The target is a TetR/AcrR family transcriptional regulator from Acetobacteraceae: MRDLAELLELGDEEHPPSERKLQILTVACRLFATKGFDGASMRDIAEECGISKATLYHHFPDKNAILRLVSMGTTKSIYLHIAAHDNPALPPMDRLKVFMVETARFFEKFRWAWLASAAMFWNDPQVRRRKQRLEWRDKYEAVLRDILRAAVENGDMREDLDIALAGRLVSSATNWLTRWYSPGGPLTAVQIVEQFHDMIVGGFQKPR

The starting design is a minibinder of 68 residues: SDSEEKMEEDLRKMFDLFGPMGRYILKKNKNDPEKAAQSLSLLGPLFESMLESILSSGDDDDDFSFFF

Backbone model:
């Protein structure tokens, strides 16, 4: 409950959700994560919140409206989280480690919002093209692009490195954890990402 | 088409990225085959995720994409 409230407070300072909306969002995300999006009904959400269906529908016309708000807040919040932790004064490969690790920390902390956002991405082509999401996504990716460019310029990575594909590799190692990461295994998402960073550093140094 | 040629080039470059990572894992763990196997097993899911990223980037993507 509190984790989702923190996520949404970081996402929109001018128009934060009301206390009632935050309660509904918190319950809905937990139900989506435990029962699946299709398996959770508006009635289930209302019952868990202790409100009437009429009261719930006053705030949200359907489950997709709930999920859209969570998804948009998640995209903005990951950018703000990364921007707050990035330090351009650090060596570029240390900046990369912070970028990867803090992305993984964000997703571990906000796992329900992460899973909900991934489900919308895979099942709704219109979400992929939504302008507001694309603007925050572009800001997030620009941080990564700047780090990788600085690494090449600093001699940390080979000069023939395709920065666009290196960015996809880093994003695949962090953002796409939903495709293969399971909590409760022997490694946390952060530990897995630390291994990916080590492999990237060791694999992409300039020949000696 | 131009889109097909770019995808083929991106796939080729993707294989070129993974080779050095695999060699690094083998070198780092040359005396510990169990550790080498554990580390190499992480490359499979990473490769699949990157492939999905490339294949899903057709209409509206530029150099790379983040899906949230």
């Amino acid at each position: 409950m509190r984790d989702l409230a923190e996520l949404l407070e970081l996402g929109d300072e001018e128009h934060p959700p009301s206390e009632r909306k935050l309660q509904i969002l918190t319950v809905a995300c937990r139900l989506f994560a435990t029962k699946g999006f299709d398996g959770a009904s508006m009635r289930d959400i209302a019952e868990e919140c202790g409100i009437s269906k009429a009261t719930l529908y006053h705030h949200f016309p359907d489950k997709n409206a709930i999920l859209r708000l969570v998804s948009m807040g998640t995209t903005k919040s990951i950018y703000l989280h990364i921007a707050a932790h990035d330090n351009p004064a650090l060596p570029p490969m240390d900046r990369l480690k912070v970028f990867m690790v803090e992305t993984a920390r964000f997703f571990e902390k906000f796992r329900w919002a992460w899973l909900a956002s991934a489900a919308m991405f895979w099942n709704d082509p219109q979400v992929r093209r939504r302008k507001q999401r694309l603007e925050w996504r572009d800001k997030y990716e620009a941080v990564l692009r700047d780090i990788l460019r600085a690494a090449v310029e600093n001699g940390d990575m080979r000069e023939d490195l395709d920065i666009a594909l290196a960015g996809r590799l880093v994003s695949s190692a962090t953002n796409w954890l939903t495709r293969w990461y399971s909590p409760g295994g022997p490694l946390t998402a952060v530990q897995i990402v630390e291994q990916f960073h080590d492999m990237i550093v060791g694999g992409f140094q300039k020949p000696r | 088409s131009d889109s097909e040629e770019k995808m083929e080039e991106d796939l080729r470059k993707m294989f070129d990225l993974f080779g050095p990572m695999g060699r690094y894992i083998l070198k780092k763990n040359k005396n510990d085959p169990e550790k080498a196997a554990q580390s190499l097993s992480l490359l499979g899911p990473l490769f699949e995720s990157m492939l999905e990223s490339i294949l899903s980037s057709g209409d509206d993507d530029d150099d790379f994409s983040f899906f949230f």

The site is a largely helical surface. The binder's two helices lie across a hydrophobic patch formed by the target's Leu165, Leu169, Phe196, Met199 and Phe204, with Trp176 and Trp180 alongside. Its acidic tail ends in several phenylalanines, which reach toward the target's Trp114, Phe121 and Asn175. Throughout, residues numbered up to 68 are the binder's, and higher numbers are the target's. All structures here are computer predictions, and each effect is calculated from the modelled interface rather than measured.

## Position 45

The first variant has glutamine in place of Pro45, in the second helix, and computed binding goes up. Proline only packs against the target's Trp180. Glutamine keeps that contact and adds a hydrogen bond, while the binder's Leu42 also comes to rest on Trp180, although Glu52 and Ser53 lose their packing on Trp176. Tryptophan offers both a broad ring and a polar NH, which plausibly suits a long side chain ending in an amide. This variant becomes the current lead.

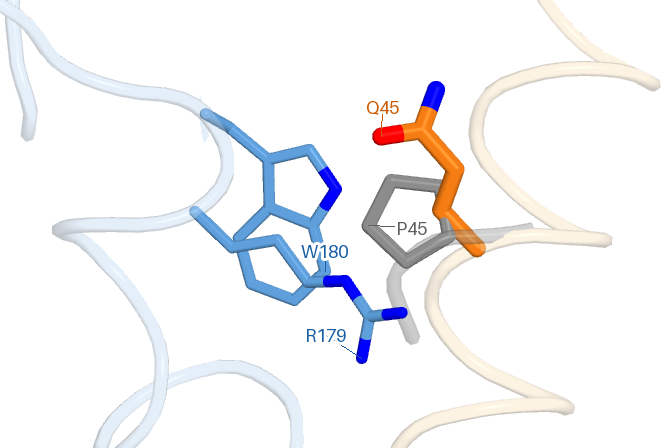
Glutamine (orange) in place of Pro45 (gray), with the target's Arg179 and Trp180 (blue). Here and below, any dashes link polar atoms that lie close in one sampled model; some don't hold up in repeat predictions, and the text doesn't count them.

## Positions 21 and 39

With phenylalanine in place of Met21 and methionine in place of Ser39, computed binding falls sharply. Met21, in the first helix, fits among the target's Leu169, Met199, Ile200 and Phe204. Phenylalanine trades Met199 for Gly203, and the binder's Leu17, Pro20 and Leu42 each lose a contact. Position 39, in the second helix, only grazes the target in either form. A rigid ring may fit the patch less well than flexible methionine, but the two replacements cannot be judged separately.

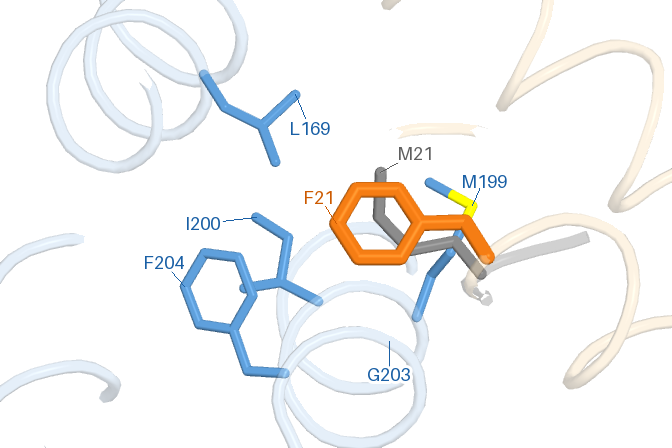
Phenylalanine in place of Met21, with the target's Leu169, Met199, Ile200, Gly203 and Phe204.

## Position 17

Threonine in place of Leu17 lowers computed binding. Leucine reaches from the first helix to both Leu165 and Phe204 of the target, whereas threonine touches only Phe204. The shorter, partly polar side chain probably covers too little of this hydrophobic surface.

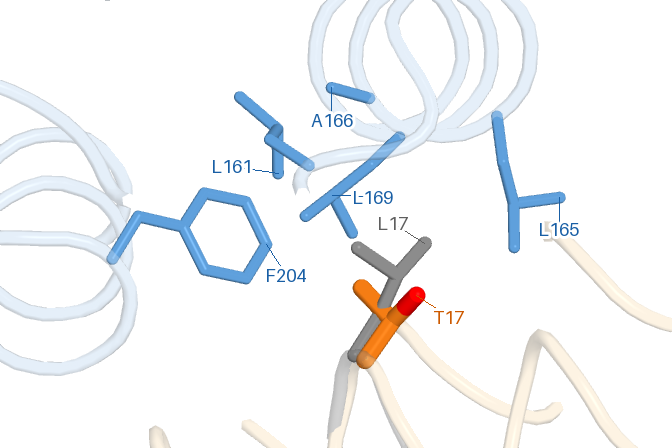
Threonine in place of Leu17, with the target's Leu165, Leu169 and Phe204.

## Position 64

Tyrosine in place of Phe64, in the tail, leaves computed binding about the same. The phenylalanine lies against the target's Arg168, while the tyrosine sits by Phe121, Trp122 and Arg128. The tail appears to exchange one resting place for another of similar value, and the current lead stands.

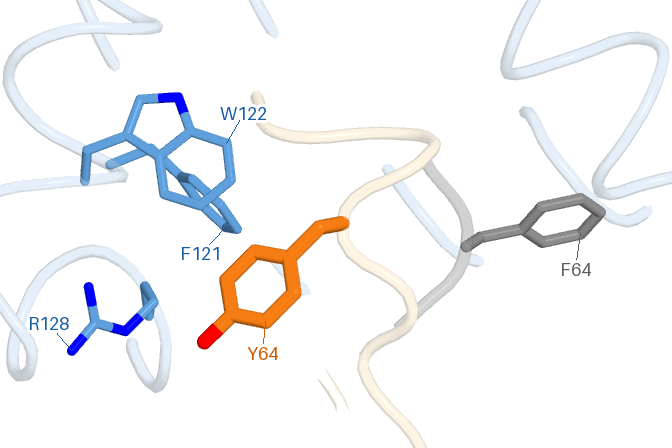
Tyrosine in place of Phe64, with the target's Phe121, Trp122 and Arg128 and the old binder superimposed on the new pose.

## Position 67

Computed binding holds steady with proline in place of Phe67. The aromatic ring packs against the target's Ala118, Phe121 and Asn175, whereas proline merely brushes Trp114, Ser117, Ala118 and Asn175. The contacts do not explain why the thinner packing costs nothing. The replacement is not kept.

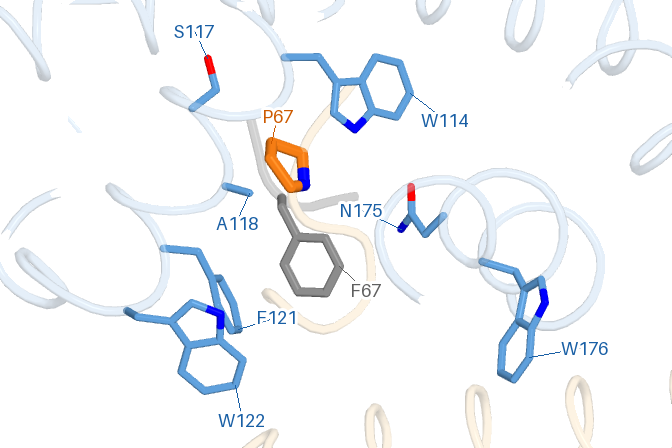
Proline in place of Phe67, with the target's Trp114, Ser117, Ala118, Phe121 and Asn175.

## Positions 45 and 66

The next variant has proline in place of Gln45 and tyrosine in place of Phe66, and computed binding goes down. Restoring proline removes the hydrogen bond to the target's Trp180, along with the packing of Leu42 on that ring. In the tail, residue 66 leaves Arg137, Tyr140 and Asn175 for Phe121. The first variant suggests that losing glutamine accounts for at least some of the decline, while the tyrosine's share is unknown.

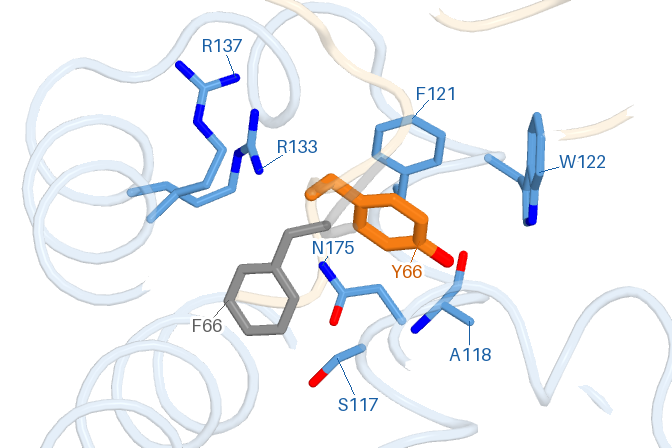
Tyrosine in place of Phe66, with the target's Phe121, Arg137 and Asn175.

## Position 24

When methionine stands in place of Tyr24, computed binding drops. From the first helix, tyrosine hydrogen-bonds to the target's Asp198 and packs against Asp198, Met199 and Gly202. Methionine retains only Gly202, and the binder's Pro20, Met21 and Leu42 lose contacts too. This edge of the patch seems to suit a side chain that combines a flat ring with a hydrogen-bond donor.

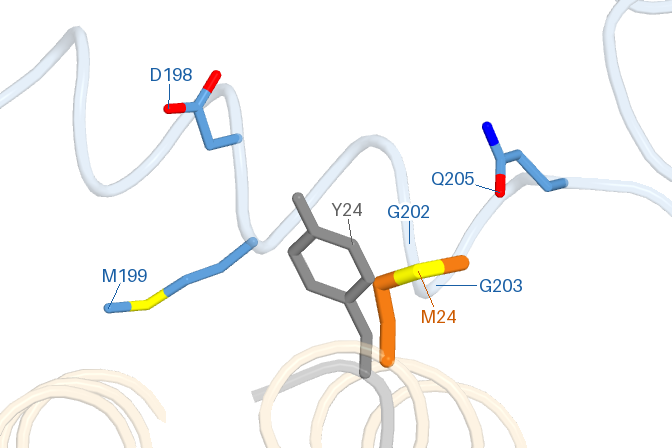
Methionine in place of Tyr24, with the target's Asp198, Met199 and Gly202.

## Positions 66 and 67

Glutamine in place of Phe66, together with proline in place of Phe67, makes no clear difference to computed binding. Glutamine has only glancing contact with the target's Arg137, Ser171 and Asn175, and proline keeps just Ala118. That two rings can be spared suggests the tail is loosely seated in the current lead, which remains unchanged.

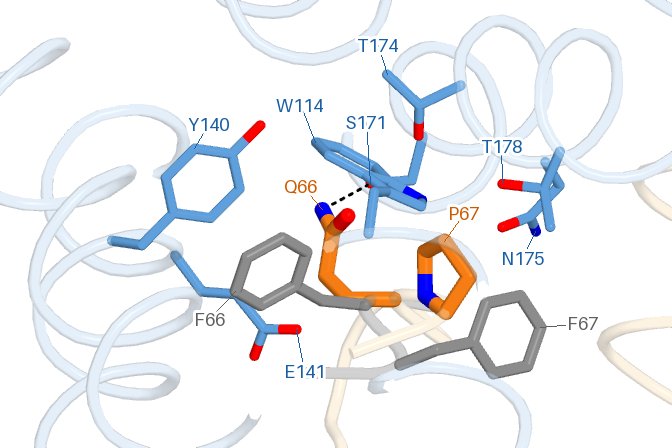
Glutamine in place of Phe66 and proline in place of Phe67, with the target's Tyr140, Ser171 and Asn175.

## Position 25

With glycine in place of Ile25, computed binding declines. Isoleucine packs against the target's Met199. Glycine makes no lasting contact, and the binder's Leu42 loses its hold on Met199 as well. The likely cost is lost hydrophobic packing, though glycine's flexibility may also loosen the first helix.

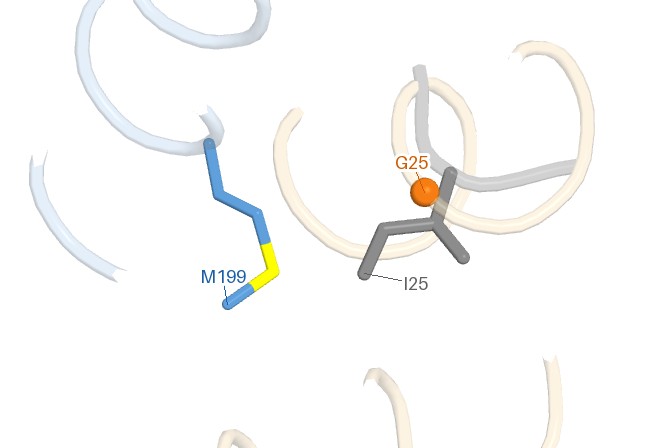
Glycine in place of Ile25, with the target's Met199.

## Positions 64 and 67

A variant with tryptophan in place of Phe64 and lysine in place of Phe67 shows essentially unchanged computed binding. Tryptophan gives up the target's Arg168 without finding a stable partner. Lysine keeps Asn175 and exchanges Ala118 and Phe121 for Trp122, while Leu42 slips off Trp180. Again the tail tolerates quite different chemistry, and neither replacement is kept.

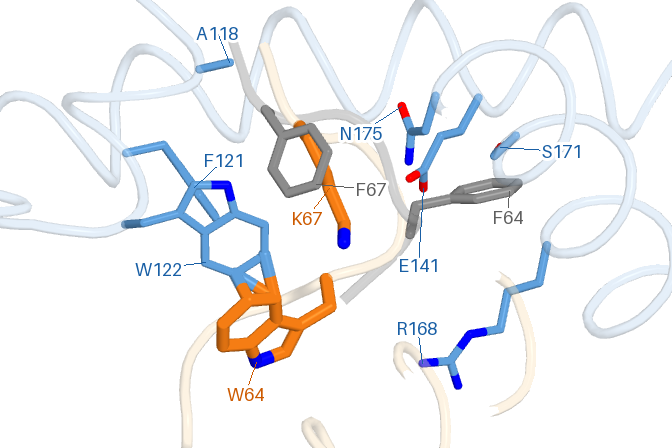
Tryptophan in place of Phe64 and lysine in place of Phe67, with the target's Phe121, Trp122, Arg168 and Asn175.

## Position 65

Proline in place of Ser65 leaves computed binding level. Both residues hydrogen-bond to the target's Asn175 through the backbone, so the serine side chain appears dispensable. The current lead stays as it is.

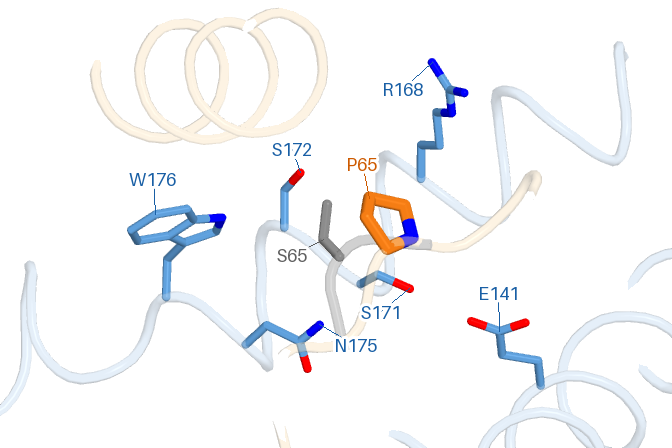
Proline in place of Ser65, with the target's Ser172, Asn175 and Trp176.

## Positions 39 and 43

With glutamine in place of Ser39 and asparagine in place of Leu43, both in the second helix, computed binding goes down steeply. Leu43 packs against the target's Met199 in the current lead, and Ser39 skims it. The variant cannot be placed reliably on the target, so its contacts are unknown. A polar amide at position 43 could disrupt the hydrophobic face, but position 39 is altered in both variants with large losses and may also be responsible.

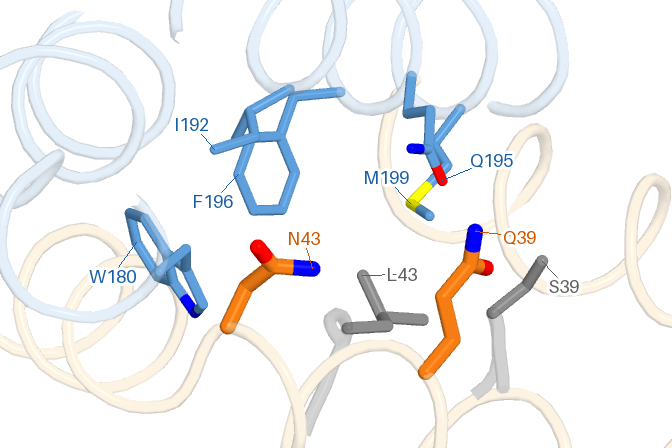
Glutamine in place of Ser39 and asparagine in place of Leu43, superimposed on the earlier pose, with the target's Gln195, Phe196 and Met199.

## Position 20

Alanine in place of Pro20, in the first helix, has no appreciable effect on computed binding. Either side chain packs against the target's Gly203, so a small nonpolar residue seems sufficient. A few new contacts appear in the distant tail without changing the outcome, and proline stays.

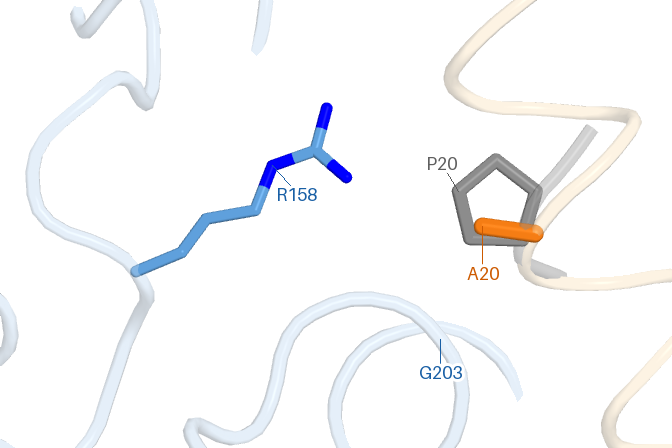
Alanine in place of Pro20, with the target's Arg158 and Gly203.

## Positions 64 and 65

Combining tyrosine in place of Phe64 with proline in place of Ser65 raises computed binding. Tyrosine now stays on the target's Arg168. Proline keeps the backbone hydrogen bond to Asn175 and adds packing against Phe121 and Trp122. Elsewhere, the binder's Glu52 and Ser53 engage Trp176, and the backbone of Asp61 bonds to Arg137.

Neither replacement helps alone, so the gain belongs to the pair. Proline restricts the backbone and may, with tyrosine beside it, settle the tail into a better-fitting shape. This variant becomes the current lead.

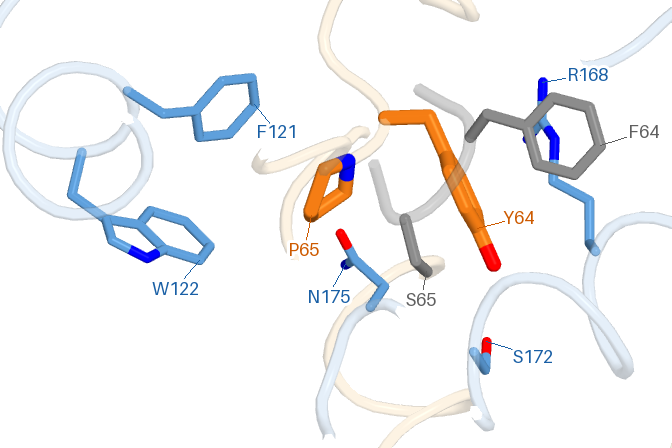
Tyrosine in place of Phe64 and proline in place of Ser65, with the target's Phe121, Trp122, Arg168 and Asn175 and the old binder superimposed on the new pose.

## Position 62

Computed binding goes down with threonine in place of Asp62. Both tail residues pack against the target's Leu134, but only aspartate forms a salt bridge with Arg137. The binder's Ser53 also loses its bond to Trp176, and Met21 its contact with Phe204, although Phe68 gains Thr74. The negative charge probably helps hold the tail against this arginine-rich surface.

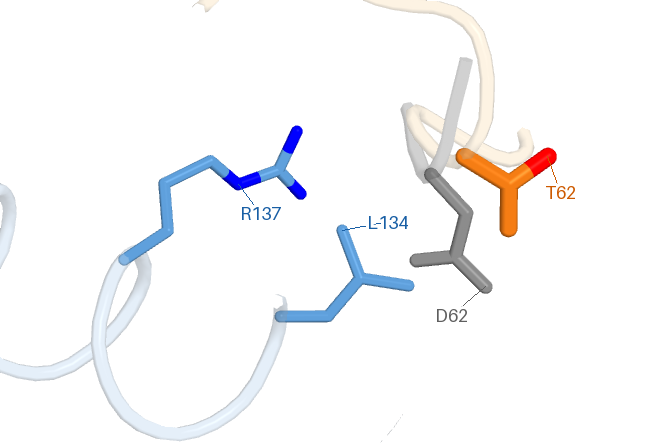
Threonine in place of Asp62, with the target's Leu134 and Arg137.

## Position 67 revisited

Proline in place of Phe67, now on the new lead, reduces computed binding. Here phenylalanine nestles among the target's Trp114, Ala118, Phe121, Trp122, Asn175 and Trp176, with backbone hydrogen bonds to Ser117 and Asn175. Proline retains only packing on Asn175, and the binder's Gln45 and Ser49 lose their bonds to Trp180 and Arg179. The same replacement is neutral in the earlier lead, so Phe67 seems to matter once the tail seats it in this aromatic pocket.

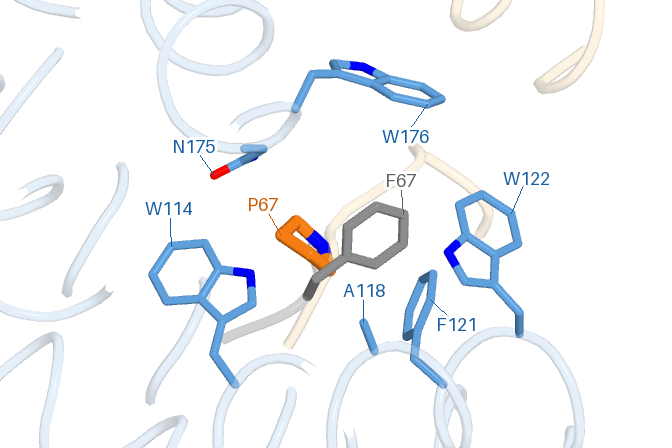
Proline in place of Phe67, with the target's Trp114, Phe121, Trp122, Asn175 and Trp176.

## Positions 42 and 61

With glutamate in place of Leu42 and tryptophan in place of Asp61, computed binding falls. Leucine packs from the second helix against the target's Trp180, Gln195, Phe196 and Met199, all of which glutamate scarcely reaches. In the tail, tryptophan rests on Arg168 but forfeits aspartate's salt bridge to it and the backbone bond to Arg137. Adding charge at a hydrophobic spot and removing it beside an arginine could both be costly, and this variant cannot separate them.

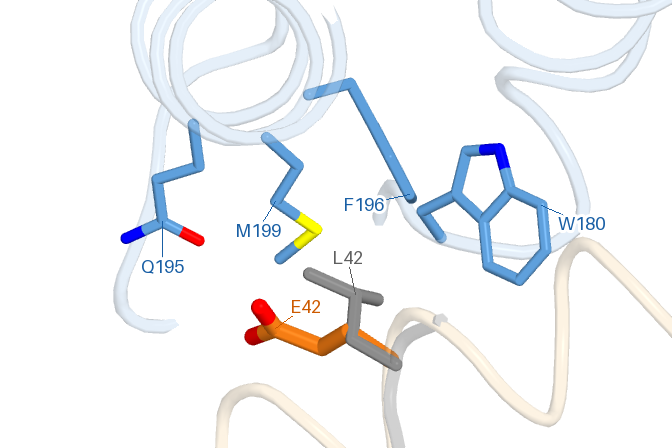
Glutamate in place of Leu42, with the target's Trp180, Gln195, Phe196 and Met199.

## Position 52

Alanine in place of Glu52, in the second helix, leaves computed binding much as it was. Glutamate packs against the target's Trp176 and forms a salt bridge with Arg179, and alanine does neither. The binder's Gln45 gains packing and a backbone hydrogen bond with Arg179, which may compensate. The replacement is not kept.

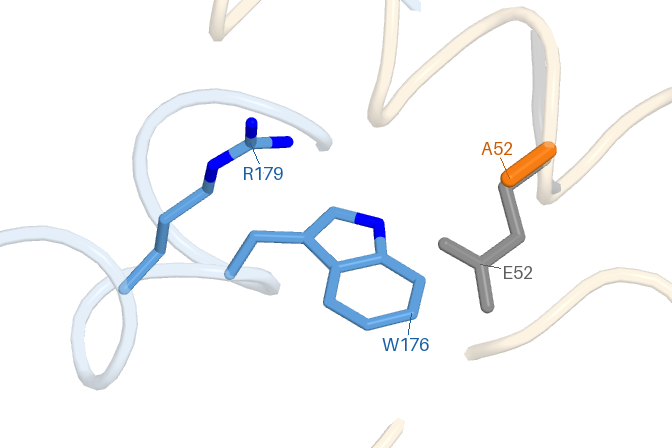
Alanine in place of Glu52, with the target's Trp176 and Arg179.

## The resulting design

The best design overall has glutamine in place of Pro45, tyrosine in place of Phe64 and proline in place of Ser65. Its computed binding is far above that of the starting design, and its interface is predicted with confidence.

Its sequence is: SDSEEKMEEDLRKMFDLFGPMGRYILKKNKNDPEKAAQSLSLLGQLFESMLESILSSGDDDDDYPFFF

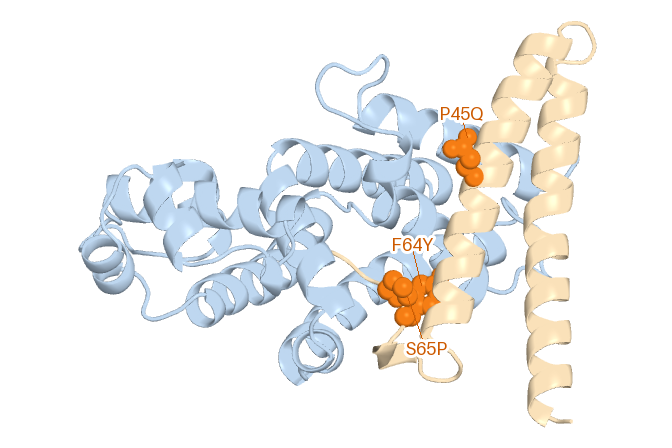
The final complex, with the target in pale blue, the binder in pale orange and the side chains that differ from the start as orange spheres.

On the helices, the predictions favor close hydrophobic packing over the target's Leu165, Leu169, Met199 and Phe204. Leu17 and Ile25 each supply part of it, and Met21, Leu42 and Leu43 probably do too, though they are only replaced alongside other residues. At the rim, the favored side chains both pack and hydrogen-bond: Tyr24 at the target's Asp198 and Gln45 at its Trp180. Positions 20 and 52 accept alanine.

In the tail, the predictions favor Tyr64 and Pro65 together, an aromatic ring at position 67 for the pocket around the target's Phe121 and Trp122, and an acidic residue at position 62 facing Arg137. They argue against small or polar side chains on the hydrophobic patch, against removing that tail charge or ring once the tail is seated, and, less certainly, against enlarging residues 21 and 39.